Side chains at an antibody–toxin interface

The starting design is an antibody Fv whose heavy-chain and light-chain loops sit across helices, strands and loops of its target, a toxin, possibly a single domain of it.

Target sequence: MKITFAYDKKAQKPHYLVRHRGVDKREFEEVFSGAMVVIGQRGSVLKAVGRTFRGRFLTVVFIRRGGDQYHVVTAWPSKRKQILLWHREMKRR

Starting design: VH: EVQLVQSGAEVKKPGESLKISCKGSGYTFTNKIIGWVRQMPGKGLEWMGMILLSSGRTRYSPSFQGQVTISADKSITTAYLQWSSLKASDTAMYYCARLPFYINYKDPYPWGQGTLVTVSS VL: DIVMTQTPLSSPVTLGQPASISCRSSQSLEELGLYVFLSWLQQRPGQPPRLLIYKASDRASGVPDRFSGSGAGTDFTLKISRVEAEDVGVYYCMQSLQLPLTFGGGTKVEIK

Here is the predicted structure of the unmutated complex.
């Protein structure tokens, strides 16, 4: 699994840190290793919800660049409605 | 067919090192969690820890932290469990398994056949 | 850590009769009333465990319909409607809500 991040050159750090504090880089590995629920798509850009090992939910906007490669555009802690969509889909699976 | 195939039984003396293996076949492990489970003779199941095969990142049960090393070589789809110095109390059956937080009907969740480790003087 | 308590420890059963196994967790395994992080494993004599039931009540592929799971929150039950010789073994509940993953102590089902 290779994860790359859209970068904010002015702040010299990934966009997800500029806009959405409190998301740990290791949490992306956890959510991409688990079940993701796609809640939106525009072209090659996906918006999906995933659960971390400690039960935290992240919404991630990303591009899948073939196989095991993910390019994260941004991410944030999921809202209640997004968490509910994840649970409803996992119940159905 | 999806399988986890473990290395063969081991007979060891206290103080010796050991590394046992768990090789996946029949599908890609790139986003999979492999767990290690101990079963002492006549006892139940104990989760020892796990590895994310995609990154090599590990998590250990507190009871096993510092007692064993879990590792992987994703190029050959293999996970490992290793002791630097075996004790007689390490005598047990050791299983690897796909043990995710979430289970769904589309994915297989195989267990290895087990590796019996016997440690005696 | 989530403690998983199974009863009974042993369940001797006449062939063709039902068996019932209880599992209780020290905290709820349920999120939002929608997803339950409880599984049942079967371990036949001399074999590795296998997944039997997931999400408390869903049968894994190839598991006969005489196996049924039920429960919510902290109280769960595995039932075998008509025990067959091949059902002999030890049954474990497992939680996957949080690390460390934990198992019940096991219930031995045997033919009397």
């Amino acid at each position: 699994m290779k994860i790359t991040f859209a970068y904010d050159k002015k702040a010299q750090k990934p966009h997800y840190l500029v806009r959405h504090r409190g998301v740990d880089k290791r949490e992306f590995e956890e959510v991409f290793s688990g079940a993701m629920v796609v809640i939106g798509q525009r072209g090659s850009v996906l918006k999906a919800v995933g659960r971390t090992f400690r039960g935290r939910f992240l919404t991630v906007v990303f591009i899948r660049r073939g196989g095991d490669q993910y390019h994260v555009v941004t991410a944030w802690p999921s809202k209640r409605k997004q968490i509910l969509l994840w649970h409803r889909e996992m119940k159905r699976r | 067919e999806v399988q986890l195939v473990q290395s063969g039984a081991e007979v060891k003396k206290p103080g010796e090192s050991l590394k046992i293996s768990c090789k996946g076949s029949g599908y890609t492990f790139t986003n999979k969690i492999i767990g290690w489970v101990r079963q002492m003779p006549g006892k139940g199941l104990e989760w020892m820890g796990m590895i994310l095969l995609s990154s090599g990142r590990t998590r250990y049960s507190p009871s096993f932290q510092g007692q064993v090393t879990i590792s992987a070589d994703k190029s050959i789809t293999t996970a490992y469990l290793q002791w630097s110095s075996l004790k007689a109390s390490d005598t047990a059956m050791y299983y690897c398994a796909r043990l995710p937080f979430y289970i769904n009907y589309k994915d297989p969740y195989p267990w290895g056949q087990g590796t019996l480790v016997t440690v005696s003087s | 850590d989530i403690v998983m308590t199974q009863t009974p420890l042993s369940s001797p059963v006449t062939l063709g009769q039902p068996a019932s196994i209880s599992c209780r967790s020290s905290q709820s395994l349920e999120e939002l009333g929608l997803y339950v992080f409880l599984s049942w494993l079967q371990q036949r004599p001399g074999q590795p465990p296998r997944l039997l039931i997931y999400k408390a009540s869903d049968r894994a592929s190839g598991v006969p319909d005489r196996f049924s799971g039920s429960g919510a929150g902290t109280d769960f039950t595995l039932k075998i409607s008509r025990v067959e010789a091949e059902d002999v073994g030890v049954y474990y509940c497992m939680q996957s809500l949080q690390l460390p993953l934990t198992f019940g102590g096991g219930t031995k089902v045997e033919i009397k």

Numbering runs sequentially along each chain and follows no antibody scheme. Heavy-chain Ile33, Met50 and Phe101 gather around target Phe53, while heavy-chain Arg57 pairs with target Glu29 and Glu30. Light-chain Glu31, Phe37 and Leu97 meet target Arg51, and the first light-chain loop lies against the target helix bearing His87 and Met90. All structures and changes in binding described here come from computation, not measurement. Each step makes one substitution in the running best, initially the starting design.

What happens with light-chain Leu99→Val, where the leucine only grazes target Phe53? The variant is expected to be a weaker binder and is set aside. Its pose is too uncertain for contacts to explain why.

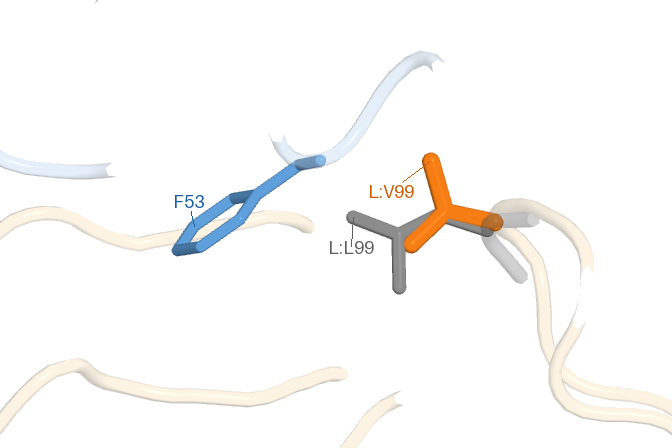
Light-chain Leu99→Val beside target Phe53, with the old side chain gray, the new one orange and the target blue. Here and below, any dashes link polar atoms that lie close in one sampled model; the discussion ignores those that don't recur across predictions.

Heavy-chain Tyr102 rests against target Ala35 and Met90, so how does Tyr102→Asn fare? It is predicted to be beneficial and joins the running best. The asparagine forms a backbone-to-backbone hydrogen bond with target Ala35, lies against target Arg51 and hydrogen-bonds to that arginine's backbone. A short polar residue probably suits the main-chain groups here better than a bulky ring.

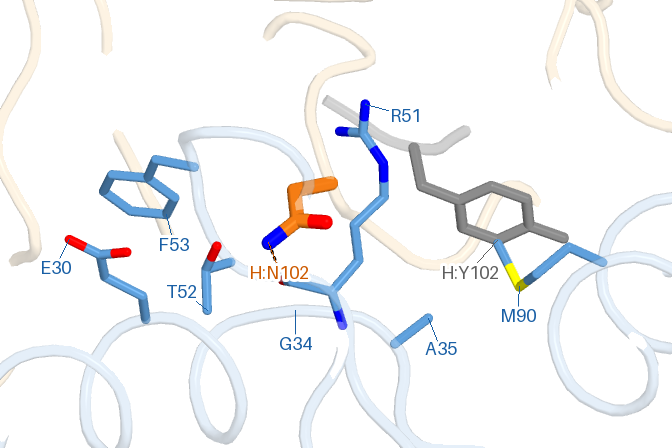
Heavy-chain Tyr102→Asn among target residues including Ala35, Arg51 and Met90.

What about heavy-chain Tyr105→Leu, now that this tyrosine leans on target Met90? The prediction is neutral, and tyrosine stays. Leucine contacts target Arg93 instead, and elsewhere heavy-chain Ser54 gains a hydrogen bond to target Glu29 while heavy-chain Asn102 lets go of target Arg51. These gains and losses may cancel.

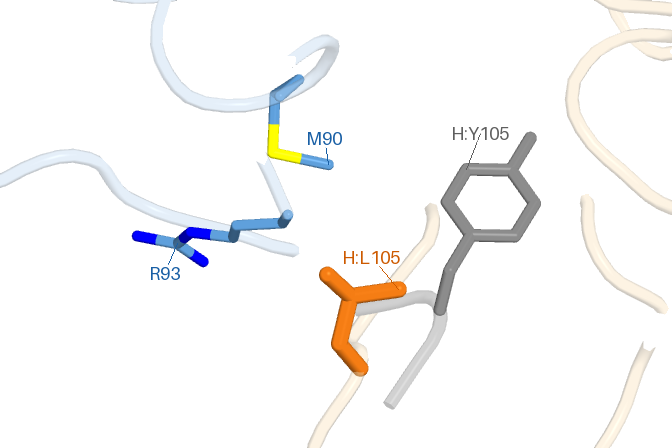
Heavy-chain Tyr105→Leu with target Met90 and Arg93.

In the running best, light-chain Leu99 sits against target Phe53. What does Leu99→Trp do? Binding is expected to stay about the same, so leucine is retained. The tryptophan's backbone hydrogen-bonds to that of target Phe53. Since valine fares worse, this position may accept extra bulk more readily than a short side chain branched near the backbone.

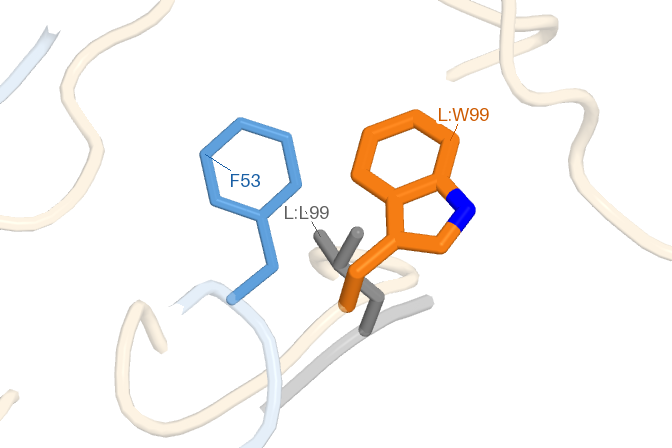
Light-chain Leu99→Trp next to target Phe53.

Nearby, light-chain Leu97 hydrogen-bonds through its backbone to target Arg51. How does Leu97→Trp compare? This variant is expected to be a far weaker binder and is dropped. No reliable pose emerges, so it is only a guess that the large ring crowds the loop around the arginine.

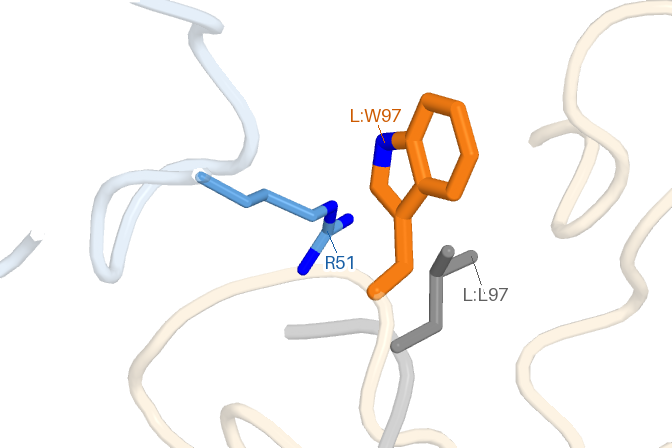
Light-chain Leu97→Trp next to target Arg51.

Back at heavy-chain Tyr105, still against target Met90, what follows from Tyr105→Pro? The substitution is predicted to be beneficial and is carried forward with heavy-chain Asn102. Proline touches both target Met90 and Arg93, whereas tyrosine in this background reaches only the former and leucine only the latter. Its compact ring may fit between them and also steady the loop.

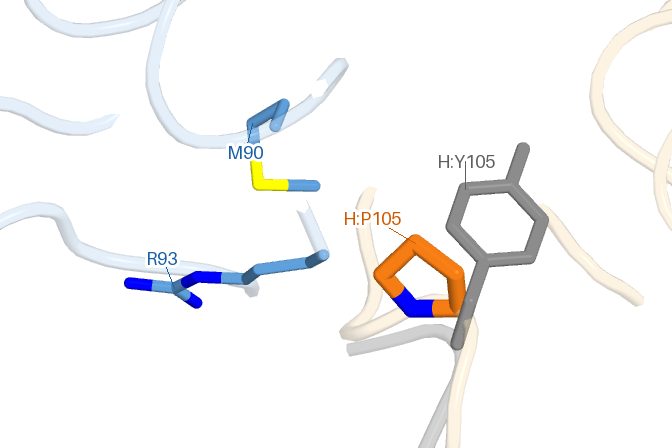
Heavy-chain Tyr105→Pro with target Met90 and Arg93.

Heavy-chain Phe101 lies against target Phe53. What is the effect of Phe101→Leu? It is predicted to be deleterious, and phenylalanine remains. Leucine makes no lasting contact with the target, and heavy-chain Arg59 also loses touch with target Phe53, although heavy-chain Leu52 gains it. Hydrophobic character alone seems insufficient without the reach and flat face of the ring.

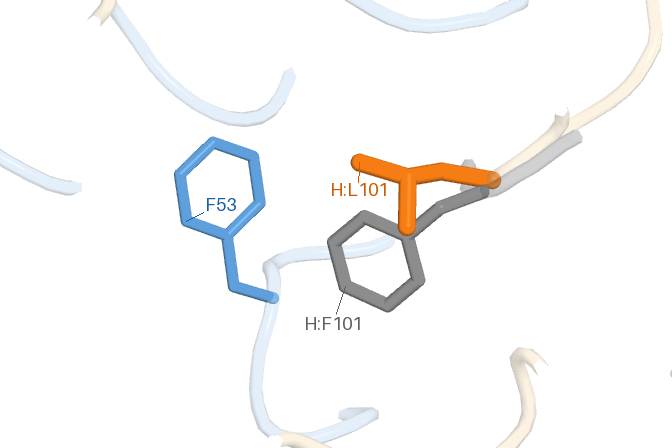
Heavy-chain Phe101→Leu beside target Phe53.

How does the design respond to heavy-chain Ser54→Lys, at a serine touching target Met1? A much weaker binder is expected, so serine is kept. Lysine still touches Met1, hydrogen-bonds to it backbone to backbone and reaches target Asp68. However, its positive charge comes close to target Arg64, and heavy-chain Thr30 loses its hydrogen bond to target Asp68. Repulsion and that lost bond plausibly outweigh the added contacts.

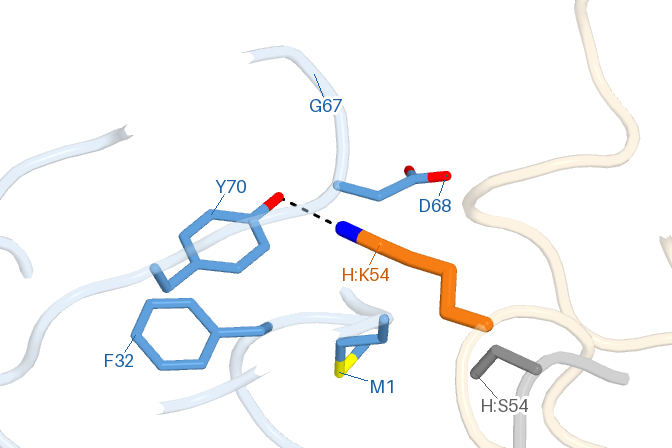
Heavy-chain Ser54→Lys among target residues including Met1, Asp68 and Tyr70.

Heavy-chain Arg57 now lies along target Glu30 and forms a salt bridge with it. Where does Arg57→Tyr lead? The step is predicted to be deleterious and is not adopted. Tyrosine contacts target Arg26, Glu29 and Glu30 and hydrogen-bonds to Glu30, but an uncharged ring probably cannot replace the charge pairing at this acidic patch. Heavy-chain Asn102 also loses its backbone bond to target Ala35.

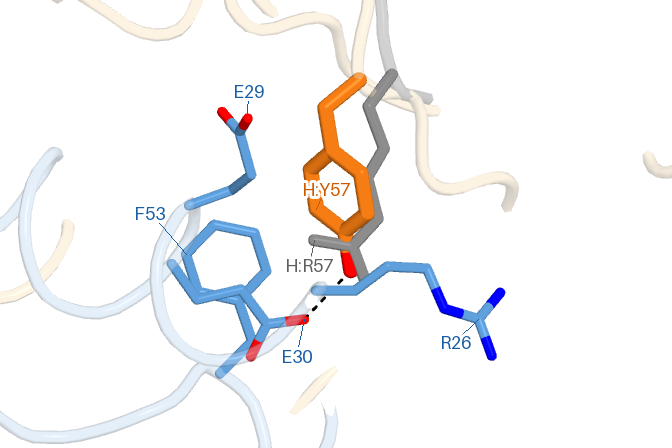
Heavy-chain Arg57→Tyr with target Arg26, Glu29, Glu30 and Phe53.

What comes of light-chain Ser96→Gly, where serine makes only glancing contact with target Arg51? Predicted binding is essentially unchanged, and serine stays. Glycine is just as marginal to the interface, suggesting that the side chain contributes little. Some heavy-chain contacts lapse, including the Asn102 bond to target Ala35, so a lost contact does not always bring a penalty.

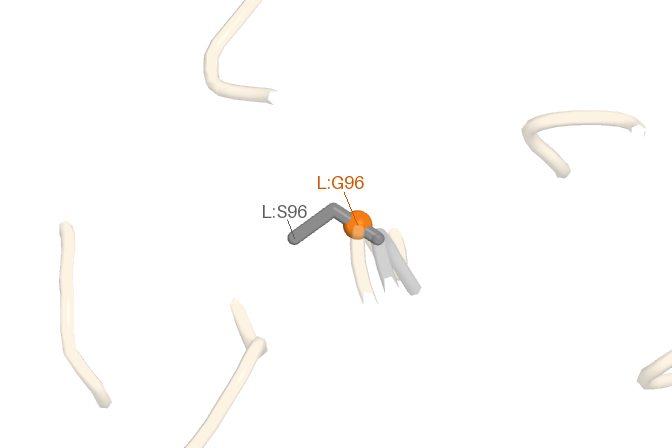
Light-chain Ser96→Gly, with no target residue near enough to be drawn.

Light-chain Phe37 presses against target Arg51. How does Phe37→Gln turn out? It is predicted to be strongly deleterious, leaving the running best as it was. Glutamine hardly reaches the arginine, and new contacts from neighboring light-chain residues to the target helix apparently fail to compensate. An aromatic face is a good partner for arginine's flat, charged group, which may be what glutamine lacks.

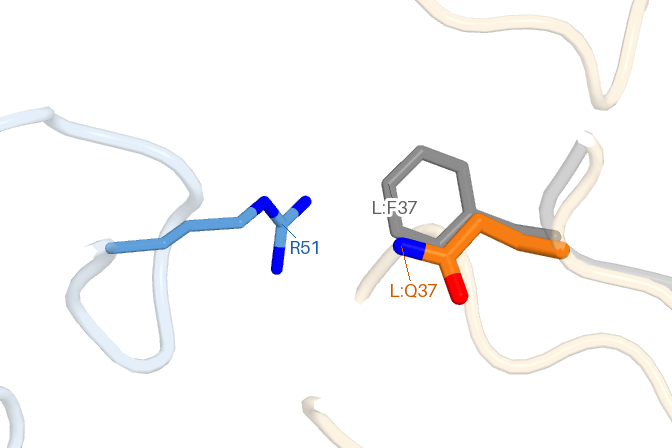
Light-chain Phe37→Gln beside target Arg51.

Heavy-chain Ile103 brushes target Ser33, Gly34, Ala35 and Met90. What does Ile103→Tyr bring? The result is expected to be a weaker binder and is discarded. Tyrosine keeps only a faint contact with target Met90, while heavy-chain Asn102 loses its bond to target Ala35 and heavy-chain Pro105 leaves Met90. The larger ring may push the loop out of position.

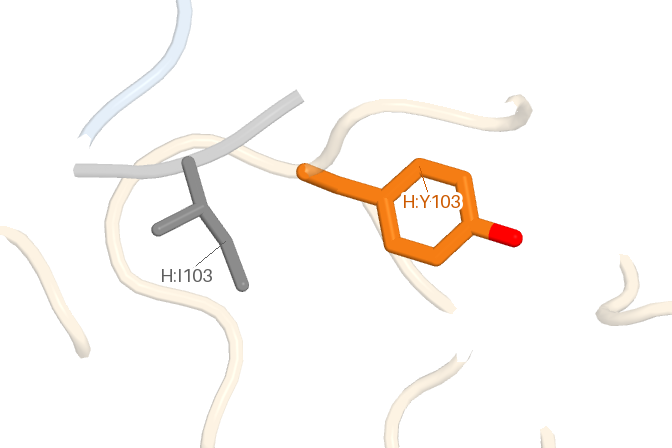
Heavy-chain Ile103→Tyr, with the old binder laid onto the new pose and no target residue near enough to be drawn.

And heavy-chain Ile103→Thr, starting from those same light contacts? This variant is expected to be a stronger binder and becomes the running best. Threonine merely skims target Ala35 and Met90, and nothing changes elsewhere, so contacts do not explain the gain. Taken with tyrosine, the result suggests a preference for a smaller side chain here.

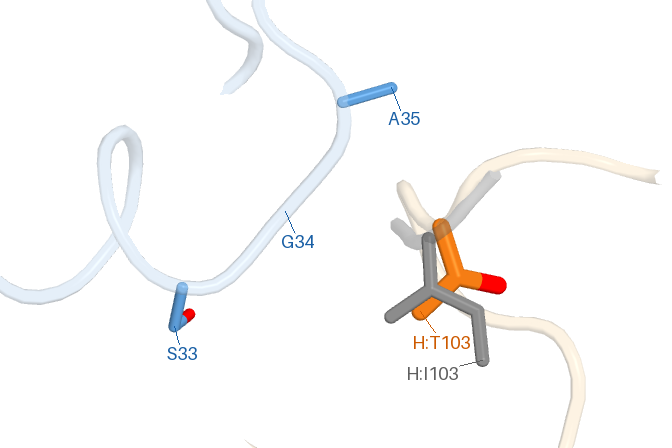
Heavy-chain Ile103→Thr near target Ser33, Gly34 and Ala35.

Light-chain Lys55 hydrogen-bonds to the backbone of target Met90, Lys91 and Arg93. What happens when Lys55→Glu reverses its charge? The predicted effect is deleterious, so lysine remains. Glutamate rests on target Lys91 and forms a salt bridge with it, but the backbone bonds disappear. The end of a helix exposes carbonyl oxygens, which probably favor a positive hydrogen-bond donor.

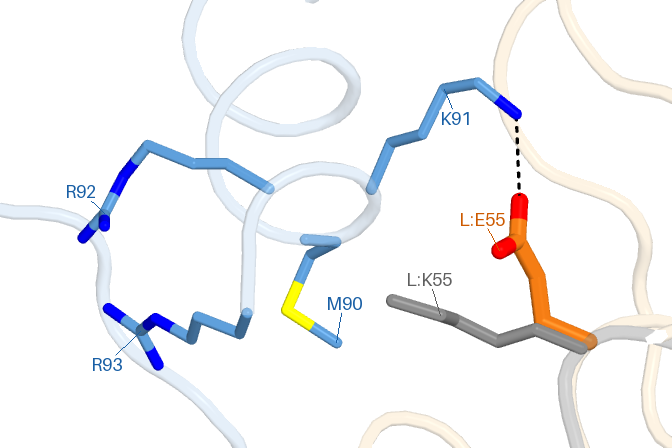
Light-chain Lys55→Glu with target Met90, Lys91, Arg92 and Arg93.

What of light-chain Tyr35→Met, where the ring lies on target Met90? It is predicted to be neutral, and tyrosine is kept. Methionine touches target His87 as well as Met90, so a flexible hydrophobic chain seems to cover this helix about as well as the ring.

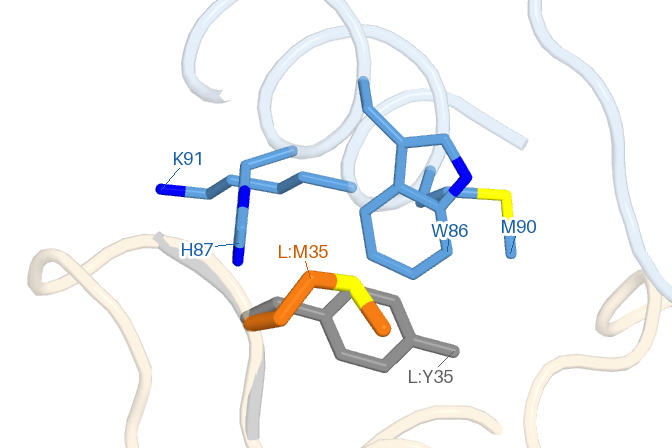
Light-chain Tyr35→Met with target Trp86, His87, Met90 and Lys91.

Heavy-chain Ile33 sits against target Phe53. How does Ile33→Phe fare? Little change in binding is expected, and isoleucine stays. Phenylalanine keeps the Phe53 contact and adds target Ser33, which heavy-chain Leu52 gives up. The extra bulk may simply redistribute the packing.

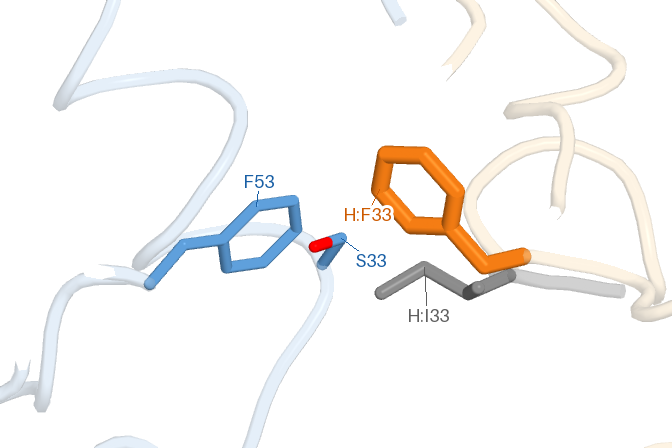
Heavy-chain Ile33→Phe with target Ser33 and Phe53.

The best design in the series carries heavy-chain Tyr102→Asn, Ile103→Thr and Tyr105→Pro, all in the third heavy-chain loop. It is expected to be a far stronger binder than the starting design, and its interface is modelled with confidence.

Final design: VH: EVQLVQSGAEVKKPGESLKISCKGSGYTFTNKIIGWVRQMPGKGLEWMGMILLSSGRTRYSPSFQGQVTISADKSITTAYLQWSSLKASDTAMYYCARLPFNTNPKDPYPWGQGTLVTVSS VL: DIVMTQTPLSSPVTLGQPASISCRSSQSLEELGLYVFLSWLQQRPGQPPRLLIYKASDRASGVPDRFSGSGAGTDFTLKISRVEAEDVGVYYCMQSLQLPLTFGGGTKVEIK

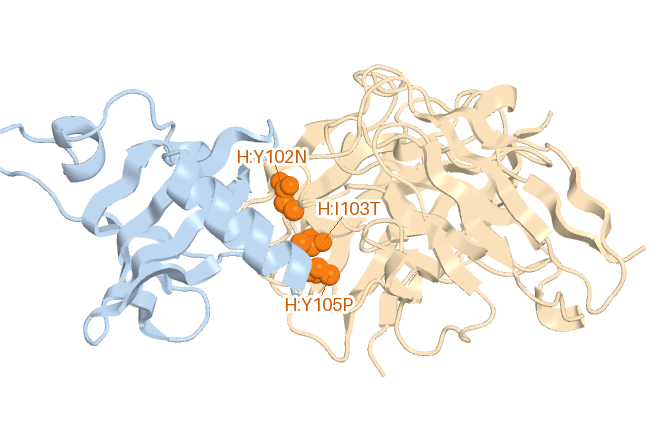
The whole final complex, with the target pale blue, the binder pale orange and the side chains that differ from the start as orange spheres.

Against this toxin, the predictions favor aromatic rings at heavy-chain 101, facing target Phe53, and light-chain 37, facing target Arg51. They favor compact residues in the third heavy-chain loop: asparagine at 102 to bond with the target backbone, threonine at 103, and proline at 105 against target Met90 and Arg93. Positive charge is preferred at heavy-chain 57, beside target Glu29 and Glu30, and at light-chain 55, by the end of the target helix. Heavy-chain 33 and light-chain 35 and 96 tolerate the alternatives tried, and light-chain 99 accepts tryptophan but not valine. The predictions argue against tyrosine at heavy-chain 103, and most strongly against tryptophan at light-chain 97, glutamine at light-chain 37 and lysine in place of the small, uncharged serine at heavy-chain 54.